Reshaping a minibinder against an Enterobacter winged helix-turn-helix protein

The target, a winged helix-turn-helix domain-containing protein from Enterobacter: MLNTIAIGTSLTLDVQTRELTWTDTQESVTLPQSAYLCLAALAEAQGEVLSQEQLMEIGWRSAGVEVIDDSVRVMITKLRRAFAQLDLQEAITLIAVTRSGYRLLVREASSELPPPAQDEPAVPDVPPVAAHAPARDCRF

The starting binder, 84 residues long: QEEEEEEEEEDEEYQRLFDRFEERNEPFFDRYDQQEDEIIDKAPQARSPEERRQAQREFKRLQRRFFREYYRRKREFEREEQQQ

Predicted starting complex, target first:
């Protein structure tokens, strides 16, 4: 499992701490667990709508608790507040789709095309193994 | 494609009203967040059906208290904003 989830090109969501971080400024906010799970699912859906029932399942029932419909609206509010705290309200928007649910719209400045892999160094560009067995390779 | 989808963006005015509502009631929301997290963080760790039922009862009780007060505050806030 990845330790972080990328949302667009500028935002990461830490799996263990539930911190939503804007990579440009390193500012972060910690999300309640239900908001974290729903945001991760909305981001994974890549702009597709998740229904209210799906969000209830993702954010609460998956953790073993039952929830009422109104909890989704409050969770959406908390996500919007988190985006506003990071000054991201123009870059990321949670769209309420009437009678269907919610979707995440990421408004990247495509002209800036920030590399989605600014943690590319974390992507395996490092040969970590060579340090351990150089003599072993040439045994014969 | 202009509005090919029946997507309805919340307008900025509605969002600003909601932001003011949350700001005015920030301690109330913060207490709920903390209480909810404590219950939800423990629920996956339940090792017995009894512990799961306990977490469920705690969460339902929290939700009923929170939303009763939440909608009371929301109605009052909306009434005040409409009088402007």
């Amino acid at each position: 499992m990845l330790n972080t989830i990328a949302i667009g090109t500028s935002l990461t969501l830490d799996v263990q701490t539930r911190e939503l971080t804007w990579t440009d400024t390193q500012e972060s906010v910690t999300l309640p667990q239900s908001a974290y799970l729903c945001l991760a699912a909305l981001a994974e859906a890549q702009g597709e709508v998740l229904s209210q029932e799906q969000l209830m399942e993702i954010g609460w029932r998956s953790a073993g608790v039952e929830v009422i419909d109104d909890s989704v609206r409050v969770m959406i509010t908390k996500l919007r507040r988190a985006f506003a705290q990071l000054d991201l309200q123009e870059a990321i928007t949670l769209i309420a789709v009437t009678r269907s649910g919610y979707r995440l719209l990421v408004r990247e400045a495509s002209s800036e095309l920030p590399p989605p892999a600014q943690d590319e160094p974390a992507v395996p560009d490092v040969p970590p193994v060579a340090a351990h067995a150089p003599a072993r390779d040439c045994r014969f | 494609q202009e509005e090919e989808e029946e997507e309805e963006e919340e307008d900025e005015e509605y969002q600003r009203l909601f932001d003011r509502f949350e700001e005015r009631n920030e301690p109330f929301f913060d207490r709920y967040d903390q209480q909810e997290d404590e219950i939800i963080d423990k629920a996956p760790q339940a090792r017995s059906p009894e512990e799961r039922r306990q977490a469920q009862r705690e969460f339902k009780r929290l939700q009923r208290r929170f939303f009763r007060e939440y909608y009371r505050r929301k109605r009052e806030f909306e009434r005040e904003e409409q009088q402007q």

The site centers on a target helix carrying D70, S71, V74, T77, K78, R80 and R81. On one side lie W60, the loop from G64 to I68, and a patch formed by R18, P32 and Q33. On the other are I95, A96 and R103, in strands. The binder meets this surface with an acidic N-terminal loop and two helices. Helix 1 offers acidic side chains to the target's basic ones, while helix 2 lays aromatic rings against W60, the neighboring loop and V74.

All structures and binding outcomes here are computational estimates, and none has been measured. Each step makes one or more substitutions in the template, the best design so far, and is compared with it.

Step 1. E7D shortens an acidic side chain in the binder's N-terminal loop, where E7 forms a salt bridge with the target's R103. The predicted outcome is essentially unchanged, and the template stays. The pose shifts, D7 only grazes the target's T98, and the binder's E8 settles against I95. The loop seems able to trade one contact for another.

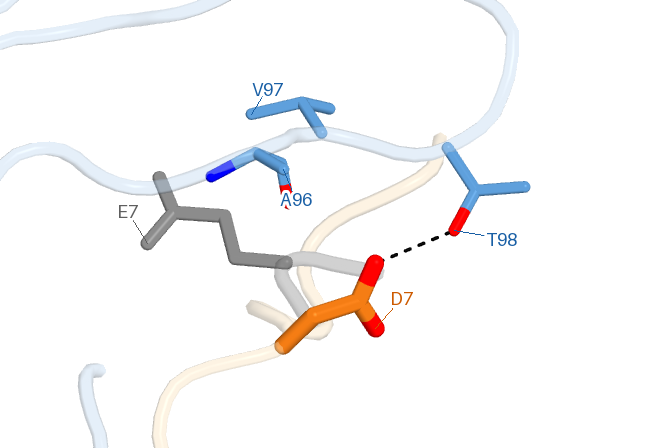
E7D near the target's A96, V97 and T98, with the old binder overlaid on the new pose; in the close-ups, old side chains are gray, new ones orange and target residues blue. Throughout, dashed lines are the polar contacts of just the one model drawn; a bond that most other predictions lack is treated as absent in the text.

Step 2. E36K/Q63N alters both binder helices. E36 hydrogen-bonds to the target's W60, while Q63 rests against V67 and hydrogen-bonds to S71. The variant is about as likely to bind as the template, by the model, and is not kept. Both new side chains make only glancing contact in a shifted pose. The binder's D37 loses its salt bridge to R18, among other losses, but its D11 gains a hydrogen bond to T98 and its F18 reaches V74. These changes may offset each other.

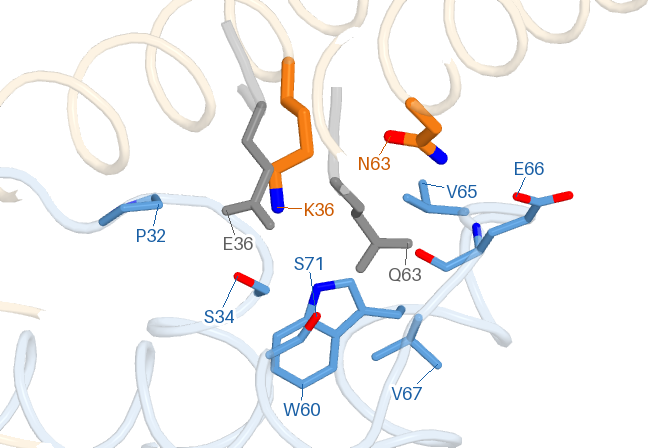
E36K/Q63N with the target's S34, W60, V65, E66, V67 and S71.

Step 3. F67Y adds a hydroxyl to a helix 2 ring that sits against the target's I68, D70, S71 and V74. The variant underperforms in silico and is dropped. The model cannot place it reliably on the target, so its contacts are unknown. One plausible reading is that this snug, partly nonpolar spot has no room or partner for a hydroxyl.

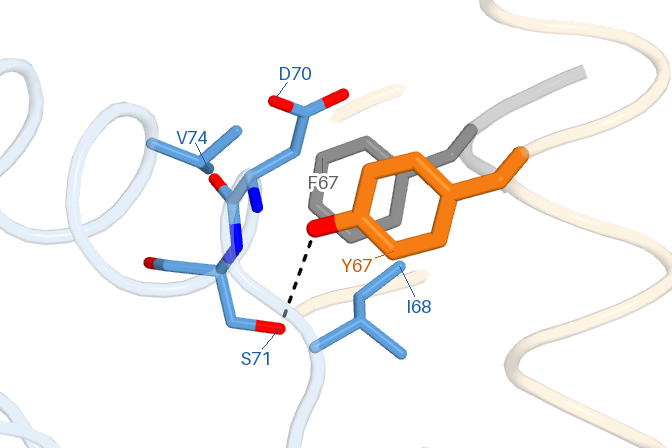
F67Y among the target's I68, D70, S71 and V74.

Step 4. I40T puts a small polar residue in helix 1, where I40 lies against the target's Q33 and V65. There is no clear predicted gain or loss, so I40 remains. T40 hydrogen-bonds to Q33 and gives up V65. A polar contact apparently can stand in for a nonpolar one here.

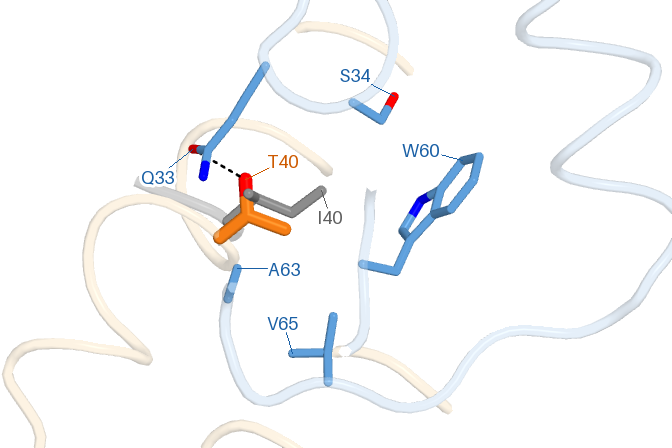
I40T beside the target's Q33, S34, W60, A63 and V65.

Step 5. F67H gives the binder a smaller, nitrogen-containing ring at the position touching the target's I68, D70, S71 and V74. The result is a predicted loss, and F67 stays. No dependable pose emerges. Histidine and tyrosine differ in size but both add polarity, which suggests that this spot prefers a purely nonpolar ring.

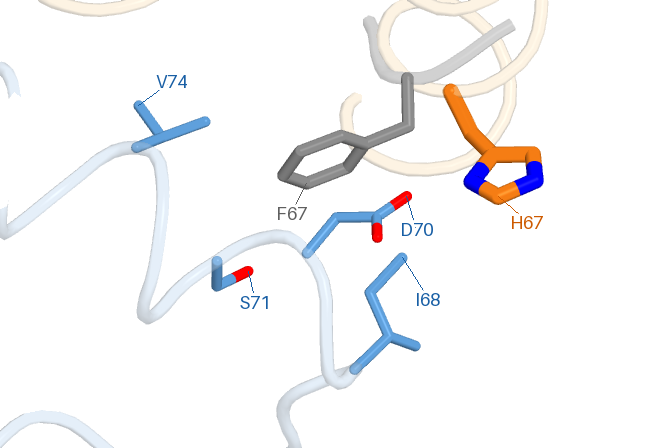
F67H with the target's I68, D70, S71 and V74.

Step 6. F66E replaces a helix 2 ring that only brushes the target's V74 with an acid. By the model, this variant is less likely to bind, and it is set aside. Its placement is uncertain, and so light an original contact hardly explains the result. F66 may help hold the binder's helices together, or a charge may be unwelcome near V74.

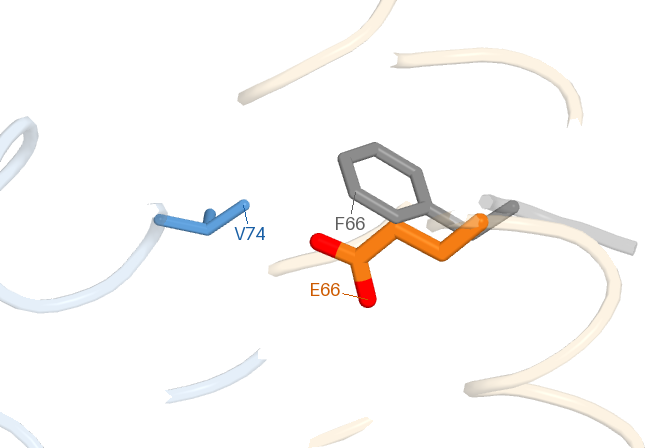
F66E near the target's V74, with the variant overlaid on the template's pose.

Step 7. Q63K puts a positive charge where the binder's Q63 touches the target's V67 and hydrogen-bonds to S71. It underperforms the template in silico and is discarded. Again the model finds no trustworthy arrangement. Since asparagine was tolerated here alongside E36K, the likely trouble is fitting a long, charged side chain against the nonpolar V67.

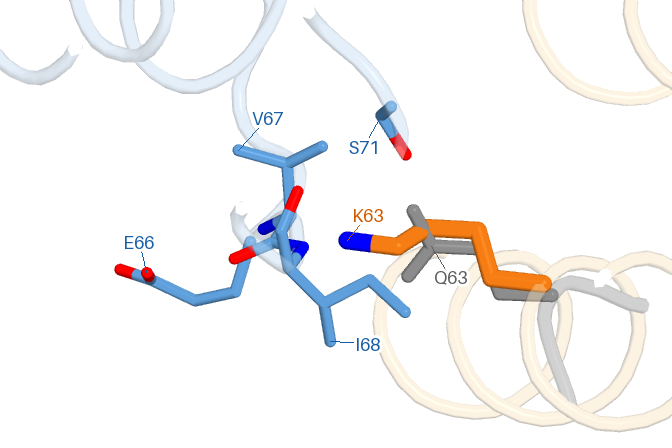
Q63K near the target's E66, V67, I68 and S71, with the variant overlaid on the template's pose.

Step 8. E10D/Q15F changes the binder's loop residue E10, which lies against the target's A96, and Q15 in helix 1, which skims R80. The prediction comes out level, and neither substitution is kept. D10 forms a salt bridge with R80, and F15 leans on the same arginine. Acids and aromatic rings both suit arginine, but these contacts may only make up for leaving A96.

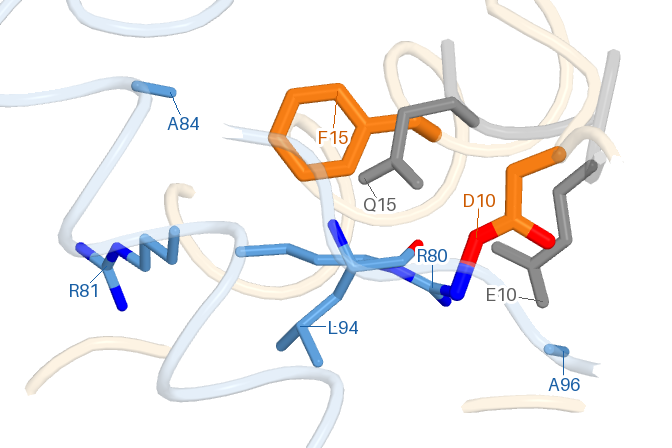
E10D/Q15F with the target's R80, R81, A84, L94 and A96.

Step 9. E8S removes a charge from the binder's loop, where E8 lightly touches the target's A96, V97 and T98. In silico, the variant holds even, leaving the template as it is. S8 has no lasting contact, while the binder's D11 moves against A96. E8 probably contributes little that its neighbors cannot supply.

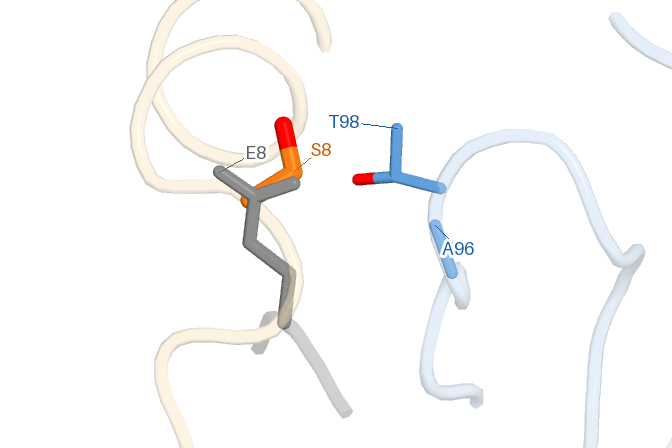
E8S near the target's A96 and T98.

Step 10. D19I swaps an acid for a branched hydrocarbon at a helix 1 position that has no consistent contact with the target. The variant outperforms the template in silico and takes its place. I19 makes no regular contact either, but over in helix 2 the binder's Q63 now touches the target's I68 and hydrogen-bonds to its backbone. The effect looks indirect. Aspartate is a poor helix former, so replacing it may steady helix 1.

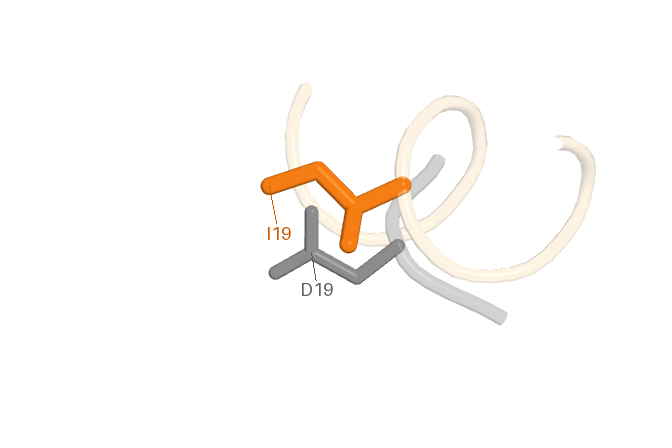
D19I, with no target residue close enough to be drawn.

Step 11. E10N puts a neutral amide in the binder's loop, where E10 now only grazes the target's A96. This brings a predicted gain, and N10 joins I19 in the template. N10 sits against A96 and hydrogen-bonds to its backbone. The binder's E6 also bonds to the backbone of R99, and its E9 pairs with R80, although the F18 contact with R73 and the E22 contact with R81 lapse. Unlike glutamate or the aspartate of step 8, asparagine can donate a side-chain hydrogen bond, which may help fasten the loop to the target's strand.

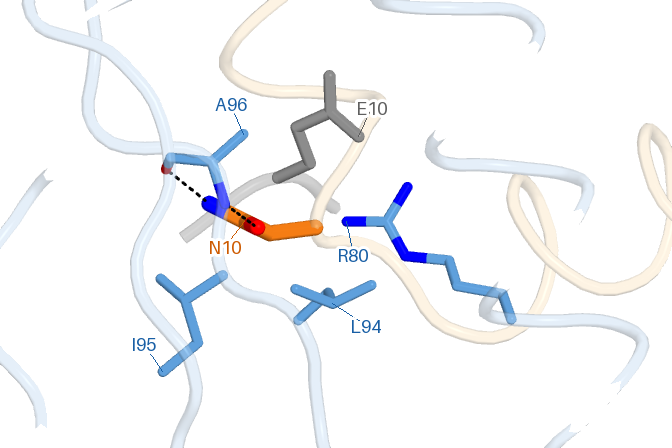
E10N beside the target's R80, L94, I95 and A96.

Step 12. F59L/F67H changes two rings in binder helix 2. F59 covers the target's W60, V65, E66 and V67, and F67 meets I68, D70, S71 and V74. The predicted loss is large, and both phenylalanines are retained. The model gives no reliable complex. F67H was already unfavorable alone, and leucine may compound that by covering less of W60 and the loop, but F59L is never tested separately.

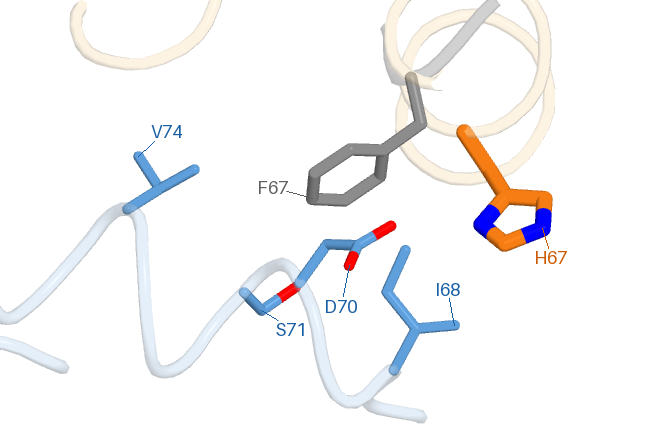
The F67H substitution of this pair, with the target's I68, D70, S71 and V74.

Step 13. E22L makes a helix 1 position nonpolar, where E22 currently rests against the target's T77. The variant is more likely to bind, by the model, and becomes the template. L22 touches both T77 and K78, and the binder's F18 settles onto R73, V74 and T77, though D33, D37 and F66 each give up some contact. Leucine plausibly suits the methyl group of threonine and the hydrocarbon stem of lysine, forming a continuous nonpolar patch with F18.

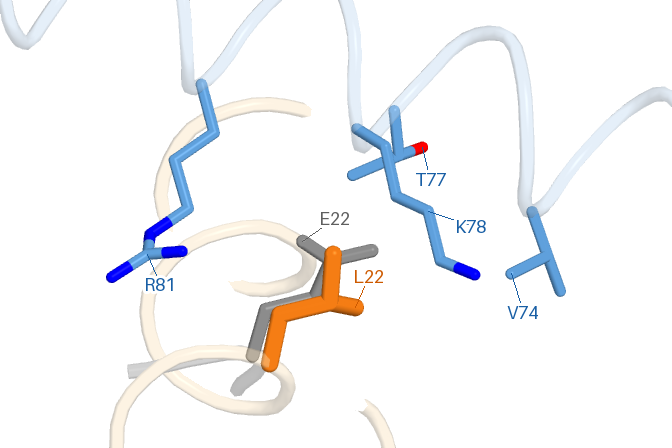
E22L against the target's V74, T77, K78 and R81.

Step 14. D33N neutralizes a helix 1 residue that touches the target's P32 and forms a salt bridge with K78. A predicted loss follows, so D33 stays. N33 still touches P32, but its link to K78 is now a hydrogen bond without charge pairing. Elsewhere the binder's L22 reaches R81 and F59 reaches V67, while F18 leaves V74. Because the two side chains are so alike in shape, the missing charge is the likely cause.

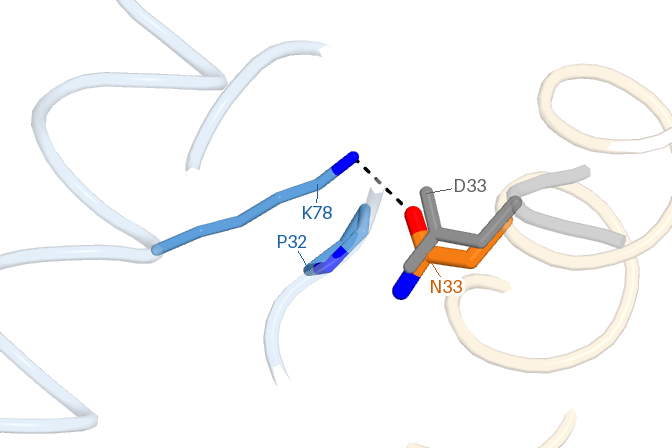
D33N with the target's P32 and K78.

Step 15. Y14K replaces a helix 1 tyrosine that just reaches the target's R73. The variant underperforms in silico and is not carried forward. K14 finds no stable partner, and the binder's F18 loses V74 while F59 gains V67. These contacts explain little, though a positive charge near R73 could be repelled.

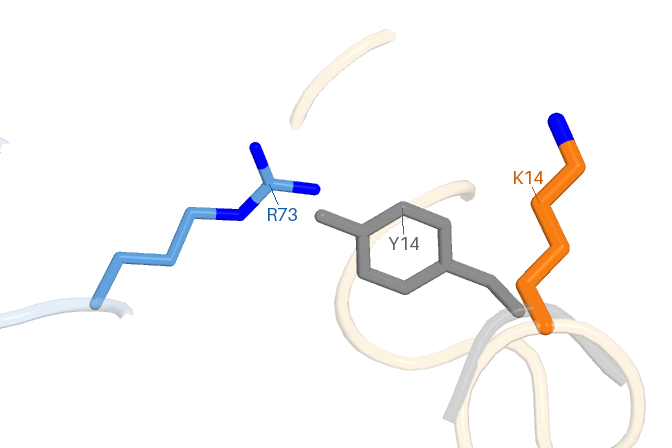
Y14K near the target's R73.

Step 16. E7M puts a flexible, nonpolar side chain in the binder's loop, where E7 now only skims the target's T98. The model sees no real difference, and the template is unchanged. M7 has no persistent contact, so with aspartate also tolerated, this position appears permissive. The binder's F18 again leaves V74, which suggests that this lapse alone does not account for the previous two outcomes.

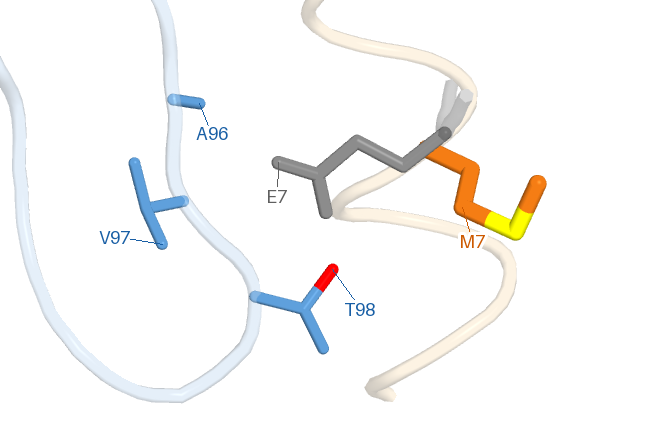
E7M near the target's A96, V97 and T98.

Step 17. E12P/R16Y changes two residues at the start of binder helix 1, neither in regular contact with the target. Together they give a predicted gain, and both enter the template. P12 and Y16 also stay clear of the target, and the only added contact is between the binder's Q56 and the target's E66, which hardly explains the result. Proline often fits a helix's first turn and might fix where this one begins, but neither substitution can be credited alone.

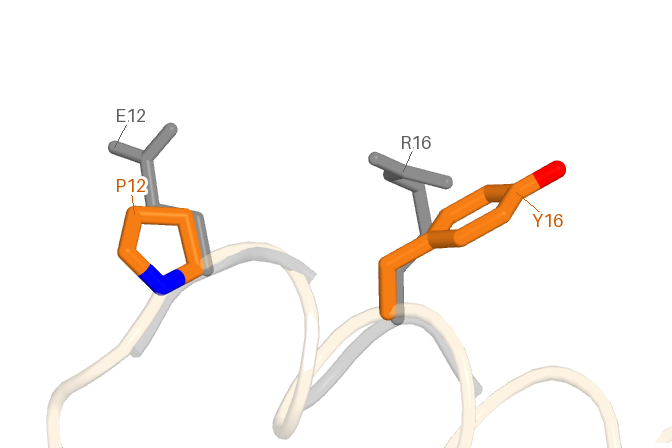
E12P/R16Y, with no target residue close enough to be drawn.

Step 18. D33N is tried on the updated template, where the binder's D33 still touches the target's P32 and pairs with K78. By the model it is less likely to bind, and D33 is kept. N33 once more retains P32 and reduces the salt bridge to a hydrogen bond. This time no other contacts change, which strengthens the inference that the charge matters.

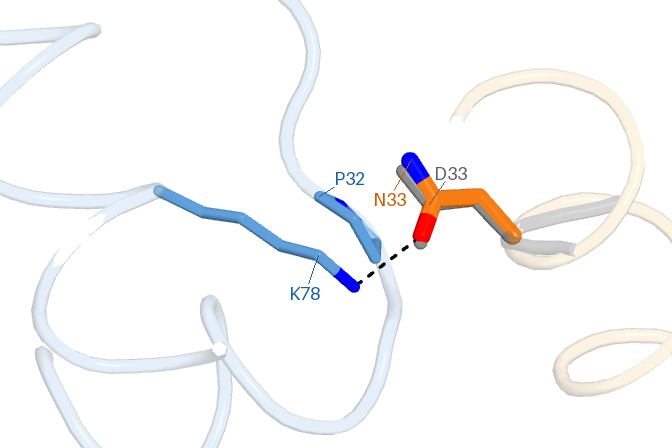
D33N in the updated template, beside the target's P32 and K78.

The best design carries E10N/E12P/R16Y/D19I/E22L. It far outperforms the starting binder in silico, and its interface is predicted with confidence.

Its sequence: QEEEEEEEENDPEYQYLFIRFLERNEPFFDRYDQQEDEIIDKAPQARSPEERRQAQREFKRLQRRFFREYYRRKREFEREEQQQ

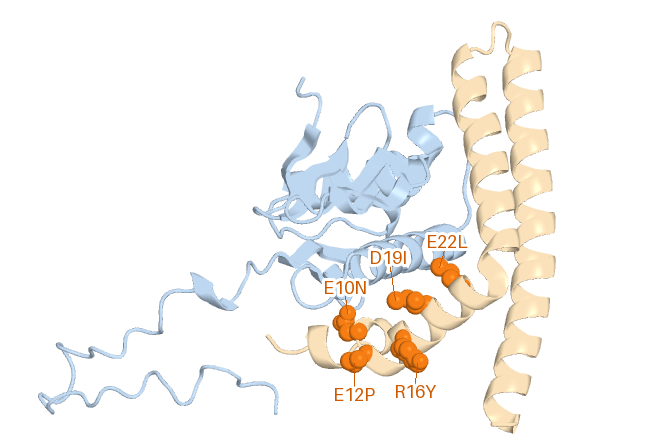
The whole final complex, with the target pale blue, the binder pale orange and the side chains that differ from the start shown as orange spheres.

For this target, the predictions favor a nonpolar center bordered by acids. In binder helix 2, they favor phenylalanine at 67 against the target's I68 and V74, phenylalanine at 66 beside it, and a neutral amide at 63, where glutamine bonds to S71 and the I68 backbone. F59 covers the target's W60, although its own contribution is not isolated. In helix 1, they favor leucine at 22, joining F18 along the target's R73, V74, T77 and K78, and isoleucine at 19, which lies against R80 and R81 in the final model.

Around that center, the best-supported charge pair is the binder's D33 with the target's K78. The final model also pairs the binder's E23 and E26 with R81, D37 with R18 and E9 with R80, though these are not tested directly. Asparagine is favored at binder position 10, for the target's A96 backbone, and P12 and Y16 are favored together, away from the interface. Binder positions 7, 8 and 40 tolerate the substitutions tried. The predictions argue against a more polar ring at 67, an acid at 66, lysine at 14 or 63, and removing the charge at 33.